Substitutions in a minibinder against a HicB-like antitoxin

The target was the HicB-like antitoxin of toxin-antitoxin system domain-containing protein.

Target sequence: MLYPVYIHPGDNKHAHGVTFPDFPGCFSAADSWEELPAKIQEAVELYFEGETMEIPPPTPLEELVQRPEFEGGVWMMVDIDFSRVRPKAVRINISLPEALVRRIDEYAKAHQMSRSGFLAKVAEEAMRKKHN

Starting binder sequence: SDEIIRKFIRRLEDALRRFRRDLRQQAEERGNKDGISAEELARHAKFFDKVLRRLFERFLEALSQ

Backbone model:
């Protein structure tokens, strides 16, 4: 999926810096322009690693170019692959006790996640604890 | 060995510089007079922590070779 990123061009002494308008707190850098797509992909994968939040949609570039905080750099559209941190979802049918489903939904709502997001998170955590 | 250490130090310095820029830019978006909220700081620090952990892992891996 294509996302706009803002590049702060570097020089012989400084790497090219990357700002992500759609991913607050994420940053990246590369020593060369050719390395930027790979470094951007790595940073985004790290940003979403272990997170259950929904991936924000890209902000239209037409809006971003008008923001005053983006000055002196260049815009770049980068194709970002989320499949390693957000695998393609499949629809499944499951049966659970009704009282348990209510507890799951209450917990998920209180933590701003979906029922399926909660179930996926706890399943991955349980499988990751095999040597505990 | 000296090259591995210098590379690690440079990457650590770059990461810190990027983190400071990110915090400054966030404060500017809020009108810079209020600075950055504790919640915003925690979100930015969470990613920075992941970056640091990745840098240390790579450093230790390089030393083992």
């Amino acid at each position: 999926m294509l996302y706009p990123v803002y590049i702060h061009p570097g020089d012989n002494k400084h790497a090219h810096g990357v700002t992500f308008p759609d991913f607050p707190g994420c940053f990246s850098a590369a020593d060369s322009w050719e390395e930027l797509p790979a470094k951007i992909q790595e940073a985004v994968e790290l940003y979403f690693e272990g997170e259950t939040m929904e991936i924000p949609p890209p902000t239209p570039l037409e809006e971003l170019v008008q923001r005053p905080e983006f000055e002196g750099g260049v815009w770049m559209m980068v194709d970002i692959d989320f499949s390693r941190v957000r695998p393609k979802a499949v629809r499944i049918n499951i049966s659970l006790p009704e009282a348990l489903v209510r507890r799951i939904d209450e917990y998920a709502k209180a933590h701003q996640m979906s029922r399926s997001g909660f179930l996926a998170k706890v399943a991955e955590e349980a499988m990751r604890k095999k040597h505990n | 060995s000296d090259e591995i250490i210098r590379k690690f130090i440079r990457r650590l310095e770059d990461a810190l510089r990027r983190f400071r820029r990110d915090l400054r830019q966030q404060a500017e978006e809020r009108g810079n007079k209020d600075g950055i909220s504790a919640e915003e700081l925690a979100r930015h620090a969470k990613f920075f922590d992941k970056v640091l952990r990745r840098l240390f892992e790579r450093f230790l891996e390089a030393l083992s070779q």

All structures and binding outcomes described here were computed, not measured.

Trial 1. Changing the starting binder's Phe19 to Val, Gln25 to Leu and Lys50 to Tyr greatly diminished predicted affinity. No reliable complex was modelled. Originally, Phe19 had rested against target Phe27, while Lys50 had formed a salt bridge with target Glu51 and hydrogen bonds to the target backbone at Leu46, Tyr47 and Glu49. Shrinking the first residue or removing the charge of the second could explain the loss, but neither was tested alone.

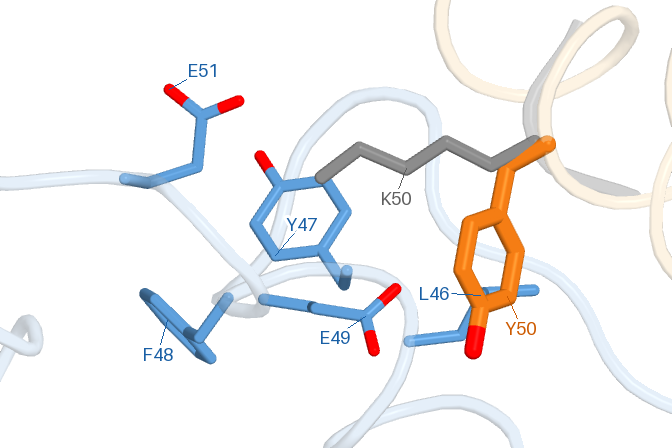
Binder Lys50 to Tyr, overlaid on the earlier pose, with the old side chain gray, the new one orange and target residues including Leu46, Tyr47 and Glu51 blue. Dashes in these pictures mark polar contacts in a single prediction; the text counts only contacts that most of the models share.

Trial 2. With binder Glu29 changed to Tyr, Phe47 to Trp and Lys50 to Tyr, the starting design remained by far the better predicted binder. The variant could not be placed with confidence. Binder Phe47 had nestled among target Gly25, Cys26, Phe27, Leu46 and Tyr47, where tryptophan may have been too bulky, although replacing Lys50 was an equally plausible cause.

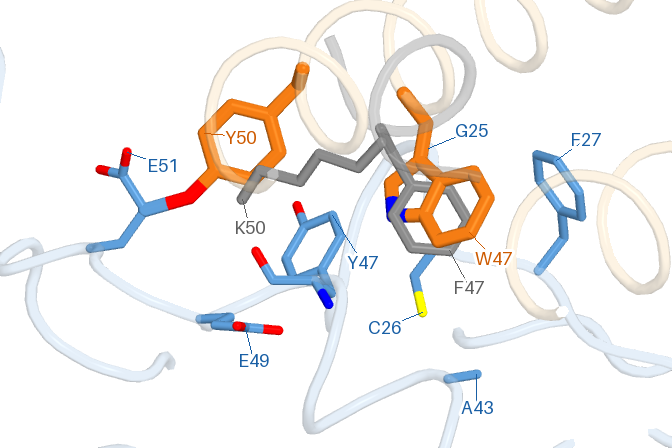
Binder Phe47 to Trp and Lys50 to Tyr, with target Phe27, Tyr47 and Glu51.

Trial 3. Glu29 to Arg, when placed in the starting design, left predicted binding about where it was. Arginine hydrogen-bonded to the backbone of target Pro21 and lay against target Glu69, relieving a close approach of negative charges. However, it neared the target's positive Arg67, and binder Arg10 lost its salt bridge to target Asp31. These effects may have cancelled, and the substitution was not kept.

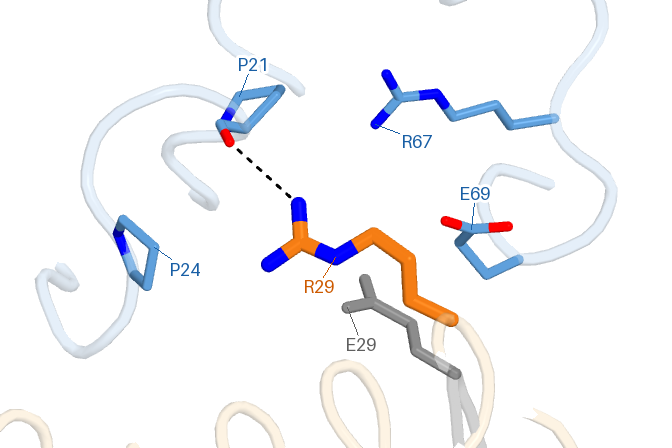
Binder Glu29 to Arg, with target Pro21, Arg67 and Glu69.

Trial 4. Introducing Asp22 to Ala, Lys46 to Leu and Lys50 to Glu into the binder gave much looser predicted binding. No dependable pose emerged. Both lysines had paired with target Glu51, so removing them and adding a carboxylate probably turned attraction into repulsion. The effect of Ala22, at a position facing target Gly25, could not be separated.

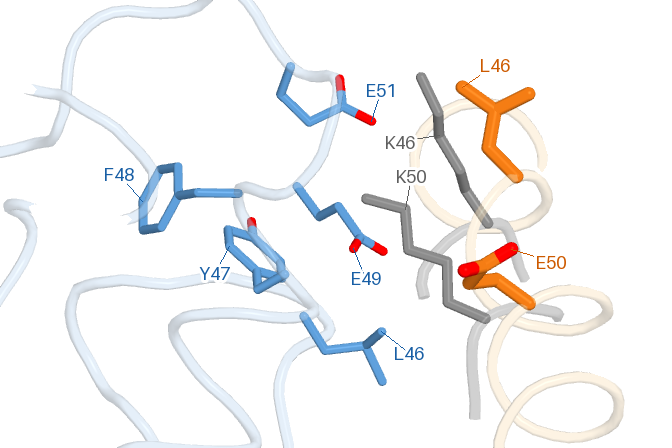
Binder Lys50 to Glu and Lys46 to Leu, overlaid on the earlier pose near target Leu46, Glu49 and Glu51.

Trial 5. For binder Arg18 to Lys, predicted affinity diminished relative to the starting design. Lysine still touched target Phe27 but lacked arginine's hydrogen bond to the backbone of target Ala15, and binder Arg10 again parted from target Asp31. Positive charge alone therefore seemed insufficient at position 18, although the contacts did not establish the cause.

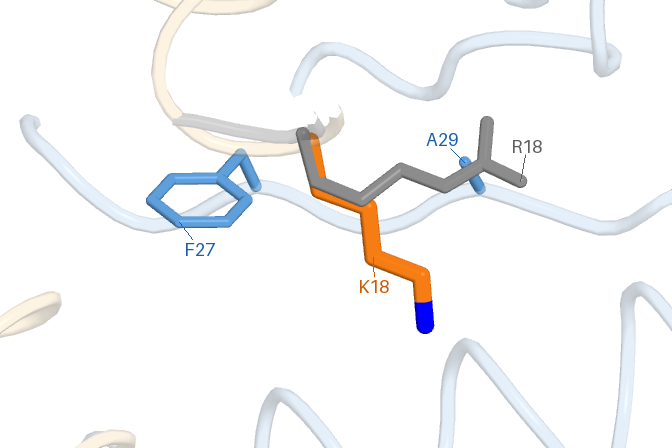
Binder Arg18 to Lys near target Phe27 and Ala29, with the old binder overlaid on the new pose.

Trial 6. With binder Glu29 changed to Asn and Lys50 to Arg, the starting design was roughly matched in predicted binding and stayed in place. Asn29 made no lasting contact. Arg50 preserved the salt bridge to target Glu51 and the hydrogen bonds to the target backbone at Leu46 and Glu49, suggesting that either long, positive side chain suited this site. Binder Arg18 lost its bond to target Ala15 without a net penalty, so that bond appeared dispensable.

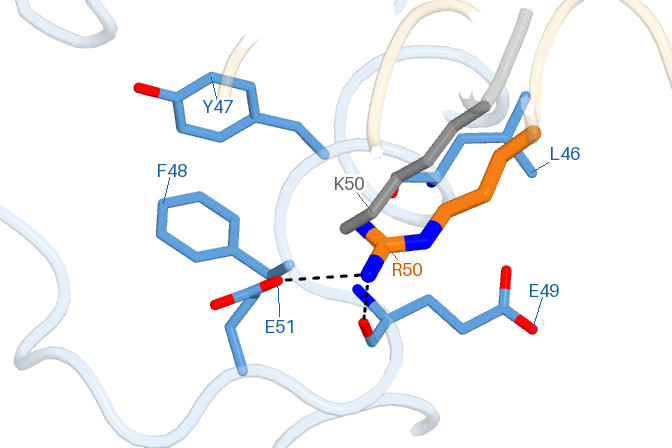
Binder Lys50 to Arg, with target Leu46, Glu49 and Glu51.

Trial 7. Arg43 to Glu, when placed in the starting design, left modelled binding essentially unchanged and was not adopted. Arginine had only grazed target Pro24 and Tyr47, and glutamate made no persistent contact. Such a peripheral position probably explained why reversing the charge was tolerated.

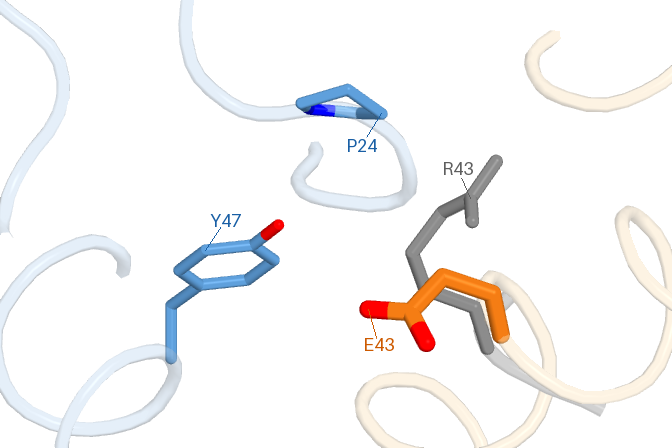
Binder Arg43 to Glu, with target Pro24 and Tyr47.

Trial 8. Introducing Arg18 to Asn, His44 to Glu and Arg54 to Tyr into the binder produced far looser predicted binding. The variant had no credible bound position. The original residues had engaged target Phe27, Gly25 and Glu42, respectively. Reduced packing and a more negative binder facing an acidic patch may both have contributed.

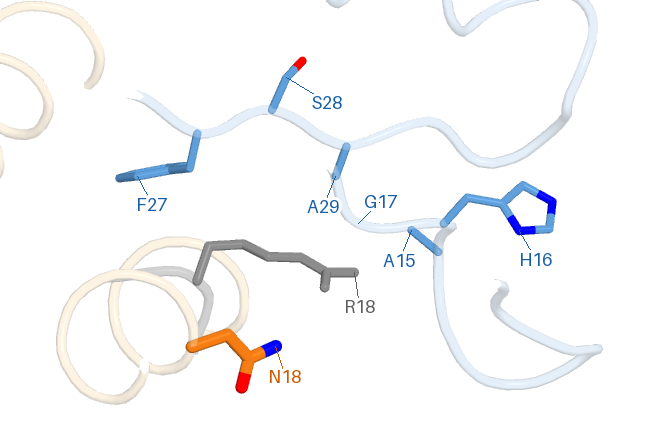
Binder Arg18 to Asn, overlaid on the earlier pose near target Ala15, Gly17 and Phe27.

Trial 9. For binder His44 to Thr, predicted affinity stayed near that of the starting design, which was retained. Threonine sat against target Gly25 as histidine had, although binder Phe47 lost its own contact with that glycine. A ring at position 44 thus seemed unnecessary.

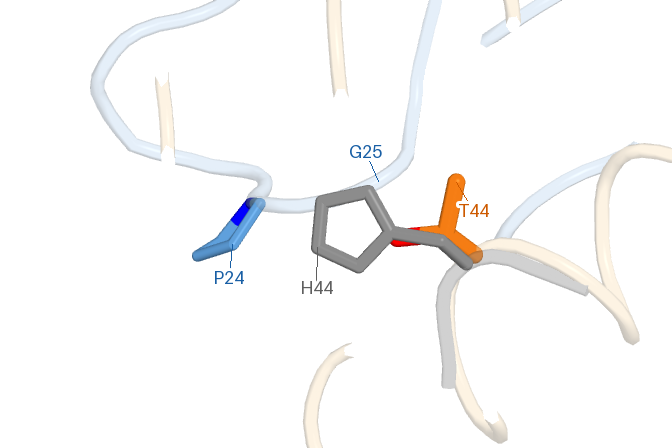
Binder His44 to Thr, with target Pro24 and Gly25.

Trial 10. With binder Asp22 changed to Val, the starting design was outperformed in predicted binding. Both residues, on the first helix, lay against target Gly25. Glycine offers no side chain to pair with a carboxylate, so valine probably covered this surface without the cost of stripping water from a charge. Binder His44 also gained contact with target Pro24, while some contacts lapsed, including the bridge from binder Arg10 to target Asp31. This variant became the best design so far.

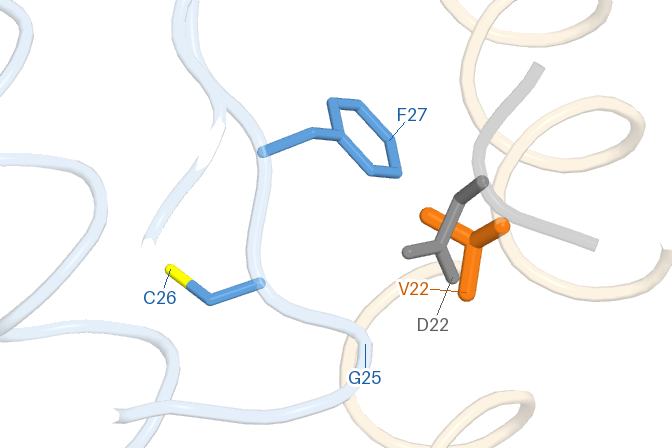
Binder Asp22 to Val, with target Gly25, Cys26 and Phe27.

Trial 11. Phe47 to Tyr and Glu61 to Gly, when placed in the best design so far, left predicted binding about where it was. Tyrosine preserved the ring's packing, reached target Gly25 and hydrogen-bonded to the backbone of target Phe27, perhaps only repaying the cost of burying its hydroxyl. Binder position 61 had no stable contact in either form. Neither substitution was kept.

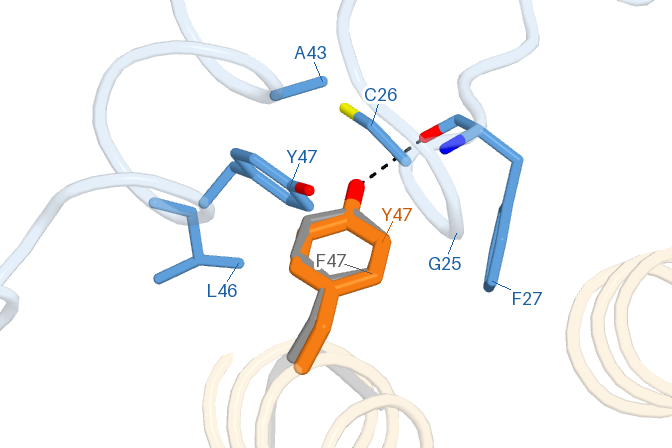
Binder Phe47 to Tyr, with target Gly25, Phe27, Leu46 and Tyr47.

Trial 12. Introducing Arg18 to Lys, Lys50 to Tyr and Arg54 to Asn into the binder gave much looser predicted binding. No trustworthy complex was obtained. The variant removed the charges that had paired with target Glu51 and Glu42, and included the Lys18 that had been unfavorable alone. Any of these could have contributed.

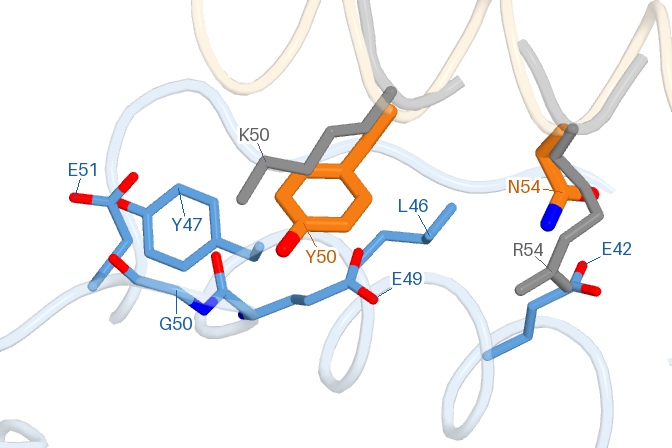
Binder Lys50 to Tyr and Arg54 to Asn, overlaid on the earlier pose near target Glu42, Leu46 and Glu51.

Trial 13. With binder Ala15 changed to Met and Lys50 to Val, the best design so far remained much the stronger predicted binder. The variant's placement was uncertain. Valine could reproduce neither lysine's hydrogen bonds to the target backbone nor its bridge to target Glu51. Methionine might also have crowded target Phe27, which alanine had only brushed.

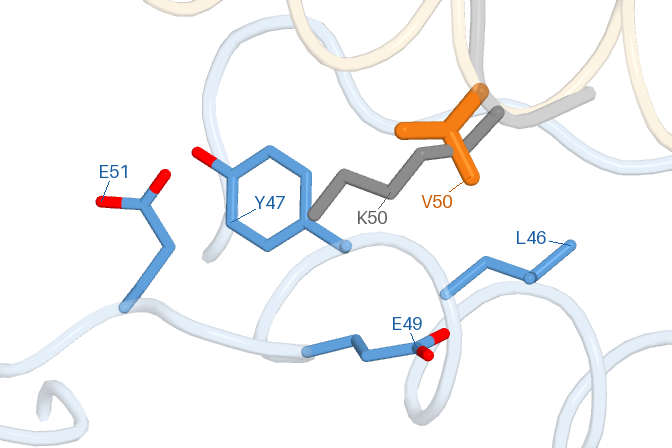
Binder Lys50 to Val, with target Leu46, Glu49 and Glu51.

Trial 14. For binder Arg18 to Met, Phe48 to His and Arg54 to Met, predicted affinity improved over the best design so far. Met18 extended packing from target Phe27 to the target's strand residues Gly17 and Val18, and His48 met target Phe27 more fully than phenylalanine had. Met54 gave up the salt bridge to target Glu42 but still lay against it and target Leu46. Binder Ala15 and Arg17 also gained contact with target Phe27 and His14, respectively. Broader nonpolar coverage was a likely explanation, though no single substitution could be credited. All three were carried forward.

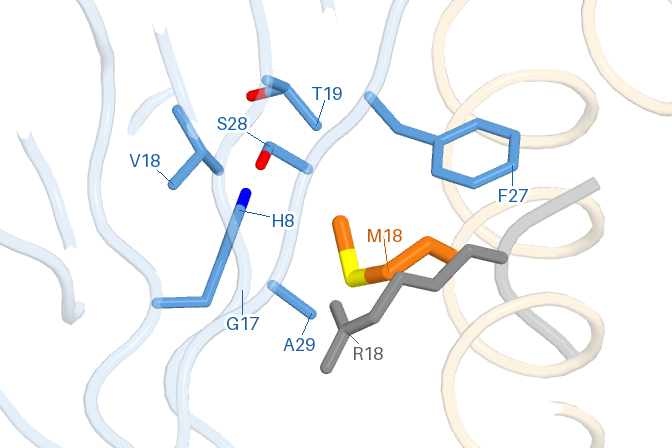
Binder Arg18 to Met, with target Gly17, Val18 and Phe27.

Trial 15. With binder Arg17 changed to Tyr, Met18 to Gln and Met54 to Arg, the best design so far remained the better predicted binder. Tyr17 stayed against target His14 but lacked arginine's bond to the backbone of target Ala15. Gln18 no longer reached target Gly17 and Val18, and Arg54 traded packing for a salt bridge with target Glu42. That bridge and new hydrogen bonds elsewhere apparently did not offset the losses.

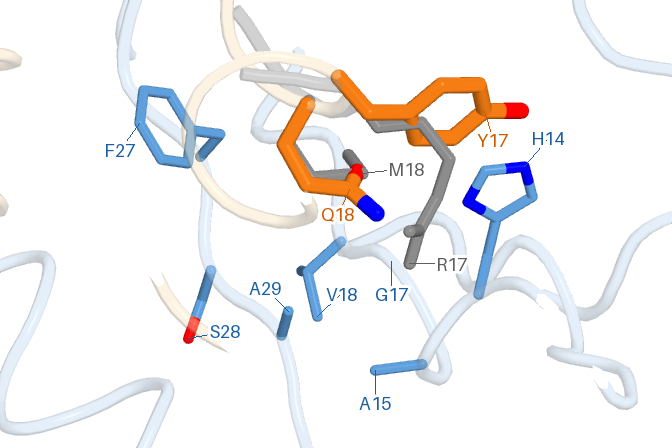
Binder Met18 to Gln and Arg17 to Tyr, with target His14, Gly17, Val18 and Phe27.

Trial 16. Arg21 to Ile, when placed in the best design so far, left computed binding about level and was not kept. Isoleucine still touched target His8 but gave up the hydrogen bond to it and the packing against target Thr19. Binder Gln25 formed hydrogen bonds to both residues, possibly compensating.

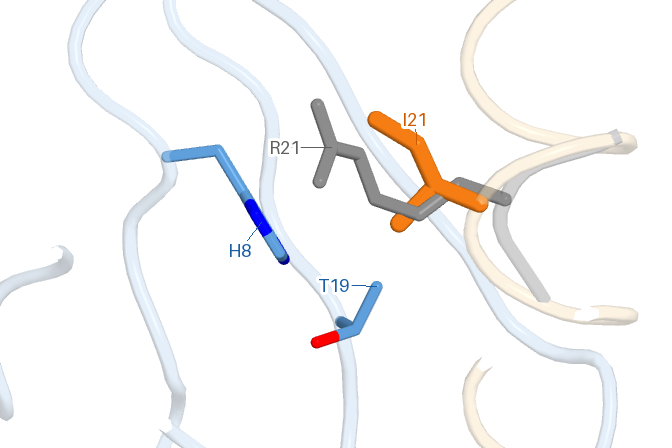
Binder Arg21 to Ile, with target His8 and Thr19.

Trial 17. Introducing Arg10 to Lys and Arg21 to Ile into the binder gave roughly steady predicted binding. Lys10 maintained the salt bridge to target Asp31 without arginine's bond to the backbone of target Lys13. Ile21 made only glancing contact, and binder Gln25 again bonded to target Thr19. Neither arginine appeared essential, but both stayed in the design.

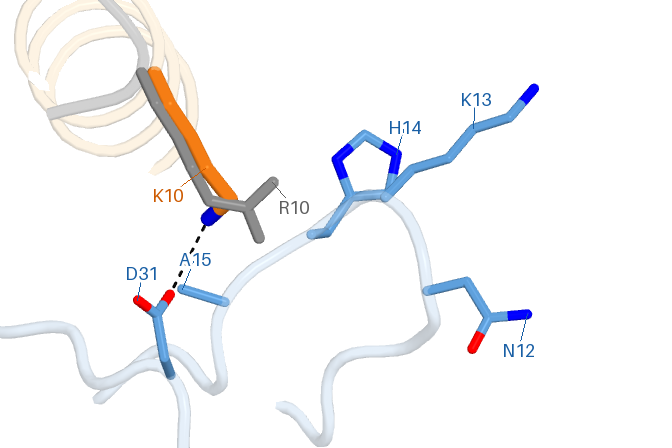
Binder Arg10 to Lys, with target Lys13 and Asp31.

Trial 18. For binder Glu29 to Thr and Arg58 to Lys, predicted affinity was about that of the best design so far. Lys58, like arginine, paired with target Glu42 while lying near the target's positive Lys39. Thr29 replaced a like-charge approach to target Glu69 with a hydrogen bond, and the contacts did not explain why no gain followed. The pair was not adopted.

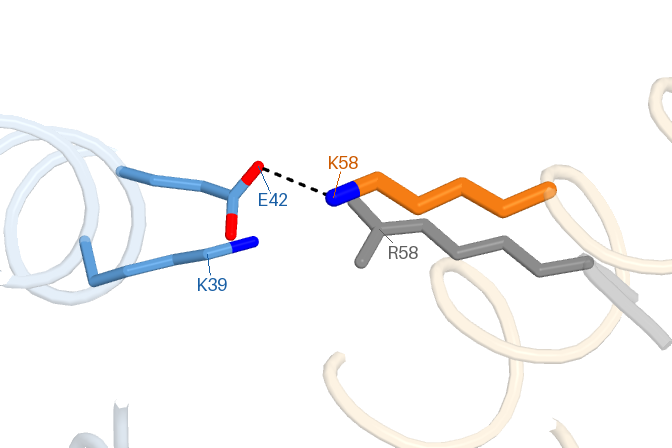
Binder Arg58 to Lys, with target Lys39 and Glu42.

Trial 19. With binder Glu28 changed to Ile and His44 to Ala, the best design so far was outperformed in predicted binding. Glu28 had made no lasting contact, whereas isoleucine settled against the target loop at Pro68 and Glu69. Ala44 gave up most of histidine's contact with target Pro24 and Gly25, and binder Gln25 gained hydrogen bonds to target His8 and Thr19. Replacing an acid with a nonpolar group beside an acidic loop may have helped, but the substitutions were not tested separately. Both were kept.

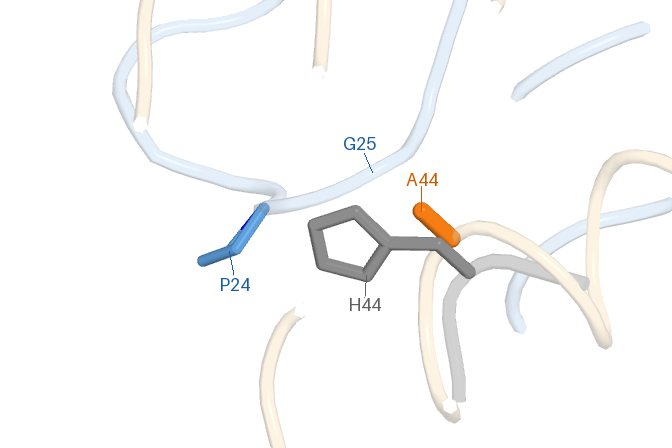
Binder His44 to Ala, with target Pro24 and Gly25.

The design from trial 19 was the best overall and was predicted to bind far better than the start, with a confidently modelled interface. It carried Arg18 to Met, Asp22 to Val, Glu28 to Ile, His44 to Ala, Phe48 to His and Arg54 to Met.

Final binder sequence: SDEIIRKFIRRLEDALRMFRRVLRQQAIERGNKDGISAEELARAAKFHDKVLRMLFERFLEALSQ

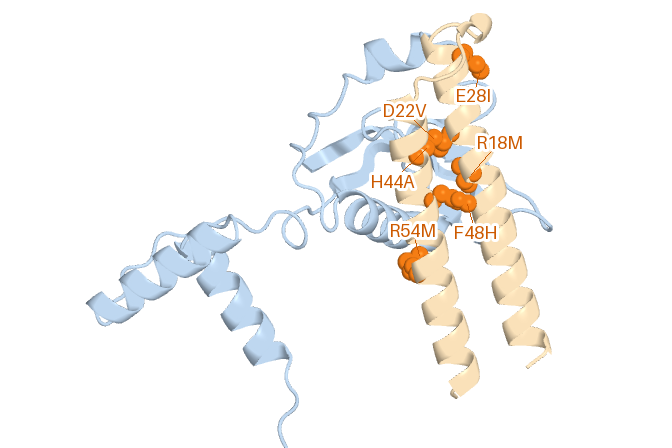
The final complex, with the target pale blue, the binder pale orange and side chains differing from the start shown as orange spheres.

Overall, the predictions favored a largely nonpolar binder face over target Gly25, Phe27 and Leu46, built from Met18, Val22, Phe47, Val51 and Met54, with Ala15 and His48 alongside. Valine at position 22 was the only gain shown in isolation. Methionine at 18 and 54, histidine at 48, isoleucine at 28 and alanine at 44 were favored within combinations, and position 47 accepted phenylalanine or tyrosine. Beside this core, the predictions favored lysine or arginine at binder position 50, reaching target Glu51 and the nearby backbone. Either positive residue also served at binder positions 10 and 58, opposite target Asp31 and Glu42, while positions 21, 29, 43 and 44 tolerated varied chemistry.

The predictions argued against aspartate at binder position 22 and lysine at 18. With less certainty, because other substitutions accompanied them, they also disfavored asparagine or glutamine at 18, tryptophan at 47, and neutral or acidic residues at 50. Every variant lacking a positive charge at position 50 was predicted to bind far worse.